# Fitting a minibinder to a DUF1893 domain-containing protein

How do you grip a surface where charged side chains lie among aromatic and aliphatic ones, many of them on loops? Covering the nonpolar parts pays, but taking water away from a charge costs energy. That is the problem posed by our target, a DUF1893 domain-containing protein from a Spirochaetales bacterium.

Here is the target: MTPPHWFKGHTLEQPFSLALYDWDGNLLFSHTGRWLYPLLAAQNFIETNALDGEKLLLHDRIAGRAAAALTILMGLRVVKVDLMSSLATKLYTKHGVDFSYNTLVERIDCQTESLLSDQMSLEEIARFIEERVAHNLENSHPQ

And here is the starting minibinder, 72 residues long: NELADLSPAELRRRAENMLYSGGGFGGPDKTFAQERAYLQKQIARAKSPFKRRYWEVALEVLDEMERNEAAQ

Co-folded model of the target and the binder:
């Protein structure tokens, strides 16, 4: 599916770290958070509103292997990323996602990227992230 | 990339990428207070003015991120 022309040059609005658009360029969802929490919130938004991820466009600030796996499972097929890892491009290529990026690195320098391997399925990666989120919640205290 | 060779805009972008990817301590479980404490420790321990400047810029970015979340 070829992305619309306006998306190829799109710049993510400050202070967003993630945004979802329809094909006409209407902003449907935005988030300013860190790590994978913006993408998990986008997943909840898509599910709660019964949206078809294949009809949406994602602009993400940073995508490693975990972000790519979750994005694919959410049904998203057209993606732009400001900072992309080669590990993420491998998954996007394998699953037929149309992607572009501003900057490519070998891997995202974060713990999550280090803990995942090429042998994990998309579903295994998602389960790992769910467990990590649950662990974070169990150890959280109100600010 | 040597920190000494980065423009102010490049240095800030690098700090943003570090913070948005999960921060220097690793994992997404750090509160803003915990991340701030980590950055303050890095500033205090920096042996290079270029590394100290990087951590100072990261602290500025963290404060902006916190303000942005409070405004949501």
């Amino acid at each position: 599916m070829t992305p619309p022309h306006w998306f190829k040059g799109h710049t993510l609005e400050q202070p967003f770290s993630l945004a979802l658009y329809d094909w006409d360029g209407n902003l449907l969802f935005s988030h300013t958070g860190r790590w994978l929490y913006p993408l998990l919130a986008a997943q909840n938004f898509i599910e709660t509103n019964a949206l078809d991820g294949e009809k949406l466009l994602l602009h993400d600030r940073i995508a490693g292997r975990a972000a790519a796996a979750l994005t694919i499972l959410m049904g998203l097929r057209v993606v732009k990323v400001d900072l992309m890892s080669s590990l993420a491009t491998k998954l996007y290529t394998k699953h037929g996602v149309d992607f572009s990026y501003n900057t490519l690195v070998e891997r995202i320098d974060c713990q999550t990227e280090s803990l995942l391997s090429d042998q994990m399925s998309l579903e295994e990666i998602a389960r790992f992230i769910e467990e990590r989120v649950a662990h974070n919640l169990e150890n959280s205290h109100p600010q | 990339n040597e920190l000494a060779d980065l423009s102010p805009a490049e240095l800030r972008r690098r700090a943003e990428n570090m913070l948005y990817s999960g921060g220097g301590f690793g994992g997404p479980d750090k509160t803003f207070a915990q991340e701030r404490a980590y950055l303050q420790k890095q500033i205090a321990r920096a042996k290079s003015p270029f590394k100290r400047r990087y951590w100072e810029v990261a602290l500025e970015v963290l404060d902006e991120m916190e303000r942005n979340e409070a405004a949501q």

Every structure and binding effect we discuss is computed, and would need experiments to confirm it.

At the outset, the binder's first helix lies against target residues including R34, W35, R61, I62 and L83. The following loop reaches target W35 and N136, and the second and third helices both meet target R34. Each candidate is made from the best design so far, which we call the parent.

## M65I

The M65I variant's predicted affinity for the target increases. This third-helix position rests against target R34 with either side chain, and the backbone of binder L19 gains a hydrogen bond to the same arginine. Isoleucine, branched and less flexible than methionine, may seat R34 more steadily. We keep it.

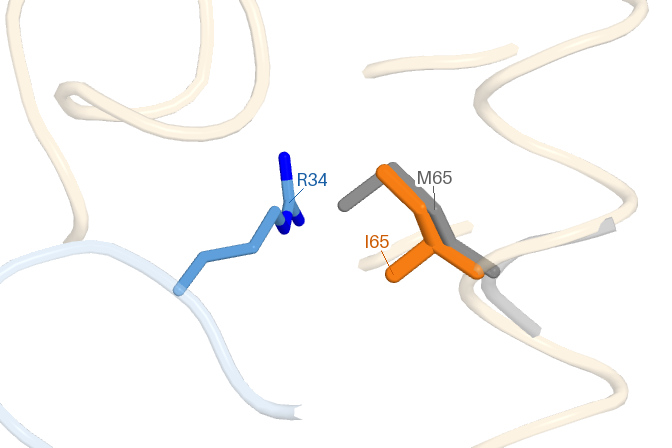
M65I beside target R34, with the old side chain gray, the new one orange and the target's residues blue. Each close-up shows one of several predicted models, with close polar atoms joined by dashes; the text follows the consensus of the predictions, so the two can differ.

## G26Y

With G26Y, binding is expected to decrease relative to the parent. The loop glycine grazes target Q111 and R132, whereas the tyrosine grazes R34 and W35 in a shifted pose. The loop may need glycine's small size or flexibility, so G26 stays.

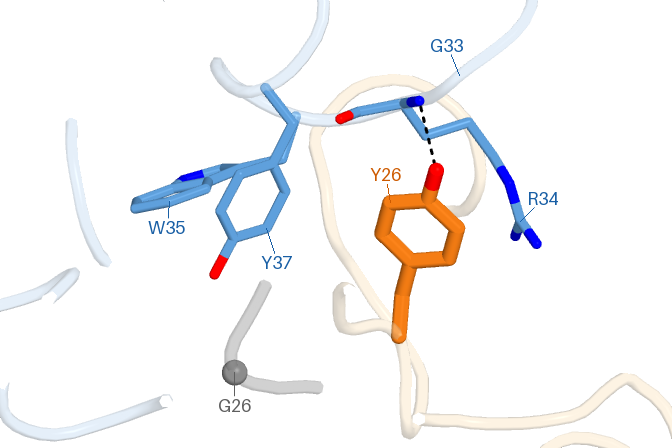
G26Y near target R34, W35 and Y37, with the old binder laid onto the new pose.

## F32Y/E69Q

For the binder carrying F32Y/E69Q, modelled association is favored over the parent. Position 32, in the second helix, only brushes target R34 with either ring. Position 69, in the third, moves its faint contacts from target T32, G33 and R34 to H31, T32 and G33. These contacts do not explain the gain or say which mutation supplies it. Both go forward.

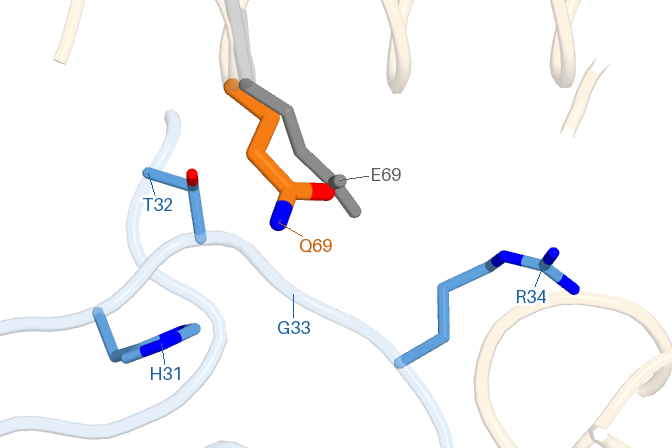
E69Q beside target H31, T32, G33 and R34.

## M18K/Q40K/F50Y/A58M

Between the parent and M18K/Q40K/F50Y/A58M, the better predicted binder is the candidate. In the first helix, M18 has no lasting partner, but lysine forms a salt bridge with target D109. Binder Q69 also settles against target T32 and G33, and Q72 against T32. Positions 40, 50 and 58 make no steady contact before or after. The new charge pair is a plausible cause, although no candidate isolates it. All four mutations enter the parent.

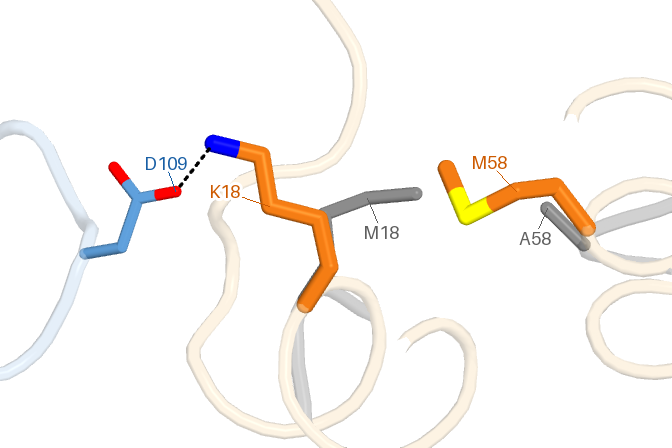
M18K and A58M, shown with target D109.

## Y32F/Q34E/I65M/Q69E

In the prediction, Y32F/Q34E/I65M/Q69E appears to compromise binding. Three of these mutations undo changes we have kept. F32 loosens against target R34, and E69 retains only a trace of contact with target T32. M65 still meets R34, but the backbone hydrogen bond to that arginine passes from binder L19 to K30. Binder position 34 skims target H141 either way. The loss is consistent with the earlier gains, and the parent stands.

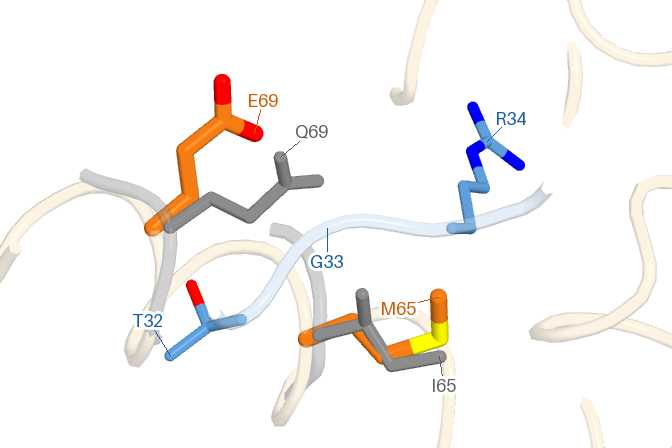
Q69E and I65M beside target T32, G33 and R34.

## L19M/L62H

Set against the parent, L19M/L62H is computed to be a weaker binder. First-helix position 19 loses its backbone hydrogen bond to target R34, and third-helix position 62 loses its light touch there. Binder K30 picks up a backbone bond to R34, but E35 loses its salt bridge and I65 its packing. The leucines may help shape the arginine's surroundings, and we retain both.

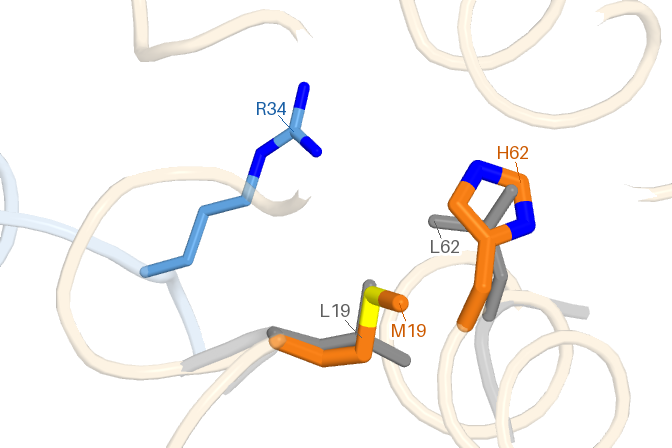
L19M and L62H around target R34.

## I65W

With I65W, predicted affinity falls sharply. Tryptophan still lies against target R34, and binder N17 gains contacts with target R61 and I62. However, binder S21, Y32 and Q69 lose their packing on target I62, R34 and G33, respectively. The bulky indole probably crowds a space that suits isoleucine best and methionine less well. I65 stays.

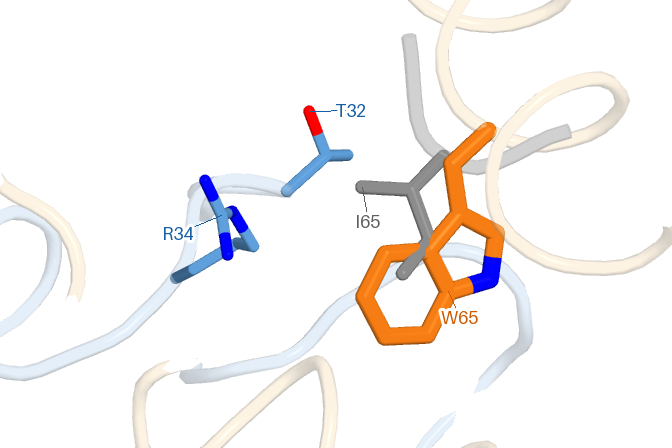
I65W beside target T32 and R34.

## Y20F/E35Q

Once we introduce Y20F/E35Q, binding is expected to drop far below the parent's. In the parent, first-helix Y20 nestles against target S17, R34 and R61 and bonds backbone to backbone with W35, while second-helix E35 pairs with R34. The mutations remove a hydroxyl and a negative charge. No reliable pose emerges, so we cannot divide the blame, and we keep neither.

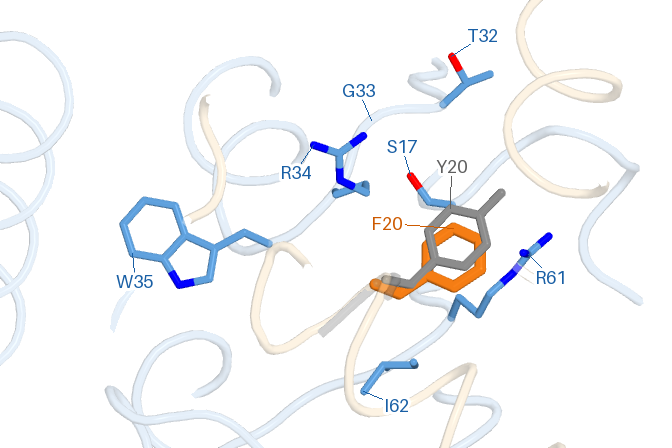
Y20F among target S17, R34, W35 and R61.

## N17E/L19F/S21E/P28G

For N17E/L19F/S21E/P28G, modelled association is strongly disfavored relative to the parent. The parent's N17 and S21, in the first helix, lie against target L83 and I62. Its L19 backbone bonds to target R34, and loop residue P28 rests on target W35. The candidate cannot be placed with confidence. Charges beside nonpolar groups and a floppier loop could both hurt, and we drop the set.

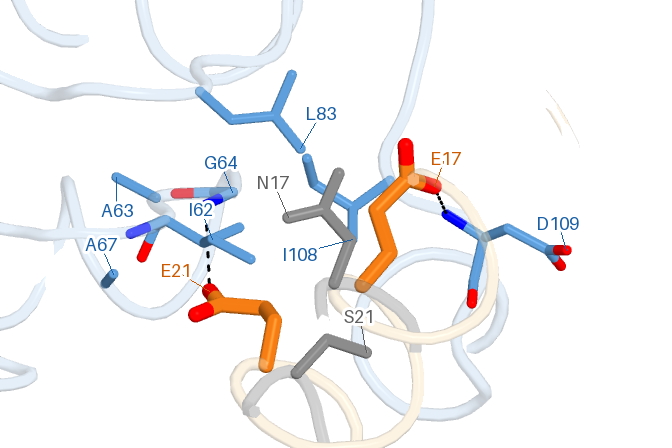
S21E and N17E near target I62, L83, I108 and D109.

## Q69N

Of the parent and Q69N, neither is predicted to be the better binder. Glutamine lies against target T32 and G33, while the shorter asparagine hydrogen-bonds to T32 and the backbone of target Q143. This looks like an even trade of packing for polar contacts, and Q69 remains.

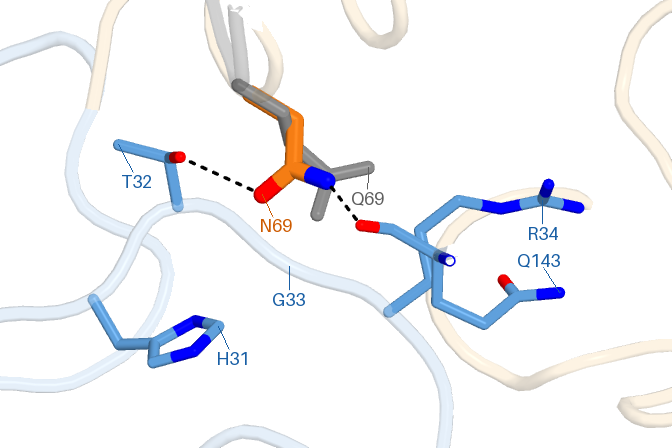
Q69N beside target T32, G33 and Q143.

## E16P/K18R/P28I/Q72V

By calculation, E16P/K18R/P28I/Q72V appears to compromise binding severely. The parent's E16 hardly reaches target R61, but K18 pairs with target D109, P28 covers target W35, and terminal Q72 hydrogen-bonds to target T32. The candidate has no trustworthy pose. Proline may disrupt the first helix, though any of these mutations could contribute. None is kept.

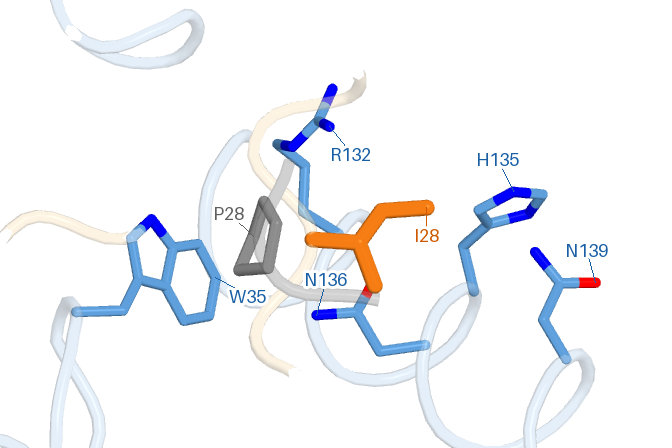
P28I near target W35, R132, H135 and N136.

## G22V/D29P/Y32Q/Q34E

Compared with the parent, G22V/D29P/Y32Q/Q34E is a weaker binder in the model. The loop finds new contacts: V22 meets target C110 and bonds through its backbone to R34, while P29 lies against target R34, W35 and Y37. Binder position 34 stays peripheral. Yet the hydrogen bond from D29 to target N139 disappears, Q32 leaves target R34, and binder S21 comes off target I62. The gains apparently fail to cover the losses, so we stay with the parent.

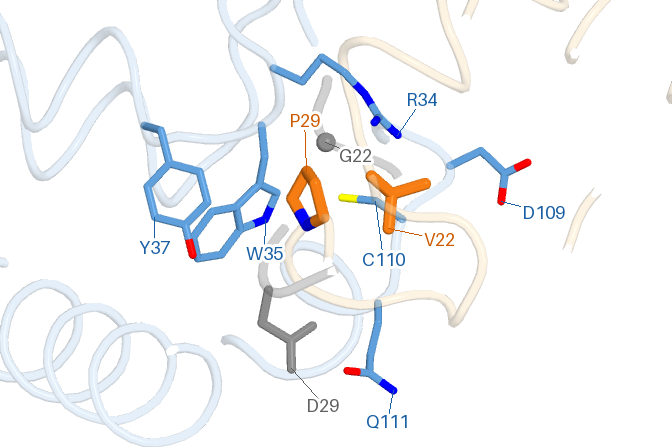
D29P and G22V near target R34, W35, Y37 and C110, with the old binder laid onto the new pose.

## Y20H

The Y20H variant's computed affinity decreases. Histidine preserves the backbone bond with target W35 and the contact with R61, and adds a hydrogen bond to the backbone of target G33. It no longer presses on target S17 or R34, which suggests that the larger tyrosine fills this space better. Y20 stays.

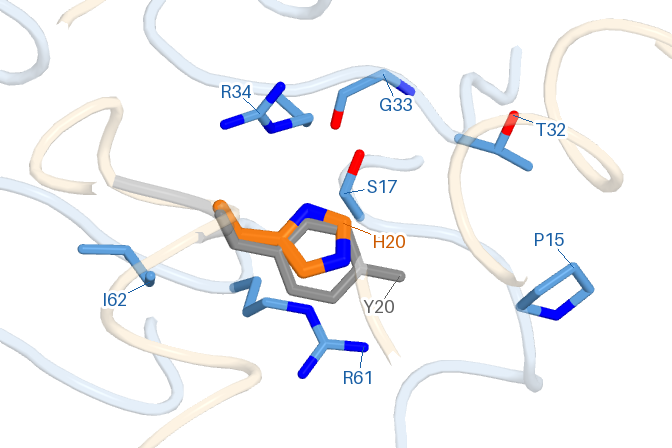
Y20H among target S17, G33, R34 and R61.

## E35W/Q69Y

With E35W/Q69Y, we expect binding to decrease relative to the parent. The new tryptophan only grazes target R34, where glutamate makes a salt bridge. Y69 spreads over target H31, G33 and Q143, while binder D29 loses its packing on target N136. The missing charge pair is a likely cost, though it is not tested alone. Neither mutation goes forward.

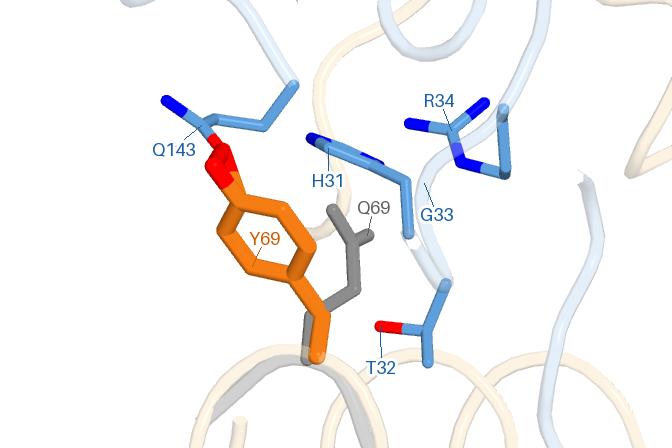
Q69Y beside target H31, G33 and Q143.

## L62E

For the binder carrying L62E, predicted association is heavily disfavored relative to the parent. Leucine scarcely contacts target R34, and glutamate forms a salt bridge with it. But R34 then loses its bridge to binder E35, its bond to the L19 backbone and its packing with I65. The new charge seems to draw the arginine out of a better arrangement, so L62 stays.

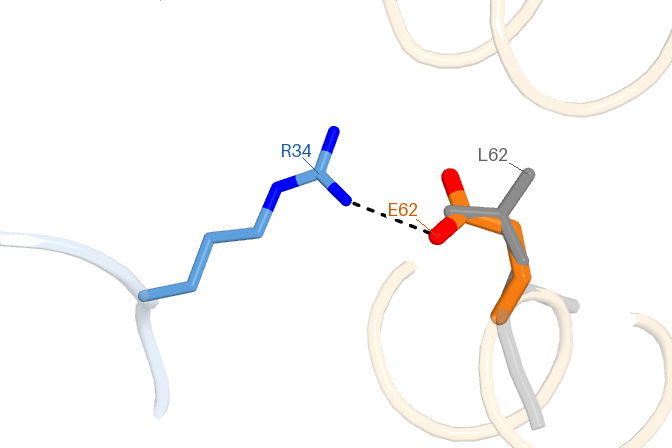
L62E beside target R34.

## N17H/K18P

Of the parent and N17H/K18P, the better predicted binder is the parent, by a wide margin. Its N17 rests on target L83 and its K18 pairs with target D109, whereas the candidate yields no dependable pose. Proline removes the charge and may distort the helix, although histidine could share the blame. We keep neither.

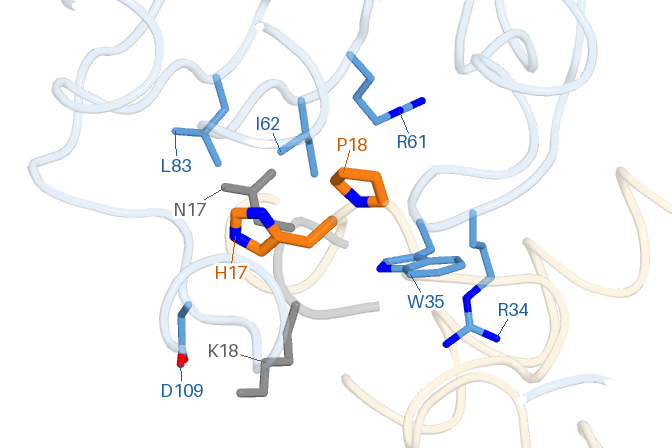
N17H and K18P near target L83 and D109, with the variant laid onto the parent's pose.

## M18K/F32Y/Q40K/F50Y/A58M/M65I/E69Q

Together, these retained mutations give the best design overall. It has a confidently modelled interface and is predicted to bind far better than the starting design.

Its sequence is: NELADLSPAELRRRAENKLYSGGGFGGPDKTYAQERAYLKKQIARAKSPYKRRYWEVMLEVLDEIERNQAAQ

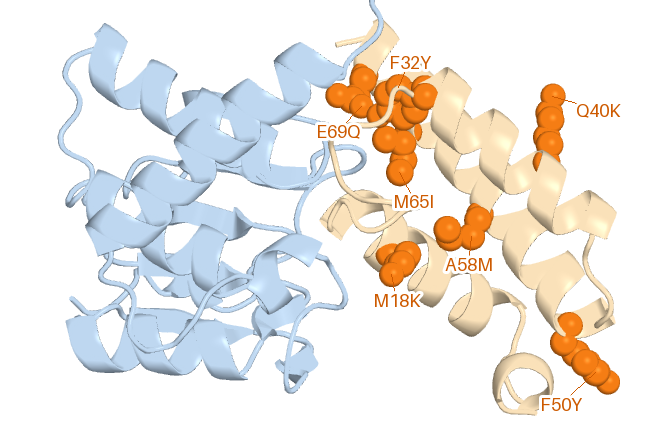
The whole final complex, with the target pale blue, the binder pale orange and side chains that differ from the start as orange spheres.

So what does this target want? Above all, the predictions favor a fitted cradle for its R34, built from the binder's acidic E35, aromatic Y20 and Y32, compact hydrophobic I65 and the backbone of L19, with leucine nearby at 62.

Around that center, the favored design offers lysine at 18 to target D109, small neutral residues at 17 and 21 to target L83 and I62, and proline at 28 to target W35. Amides at 69 and 72 meet target T32, and either glutamine or asparagine serves at 69.

The predictions argue against tryptophan at binder position 65, tyrosine at 26, histidine at 20 and, less directly, proline in the first helix. They also disfavor a competing acid at 62, where a new salt bridge comes at the expense of the contacts already holding the target's arginine.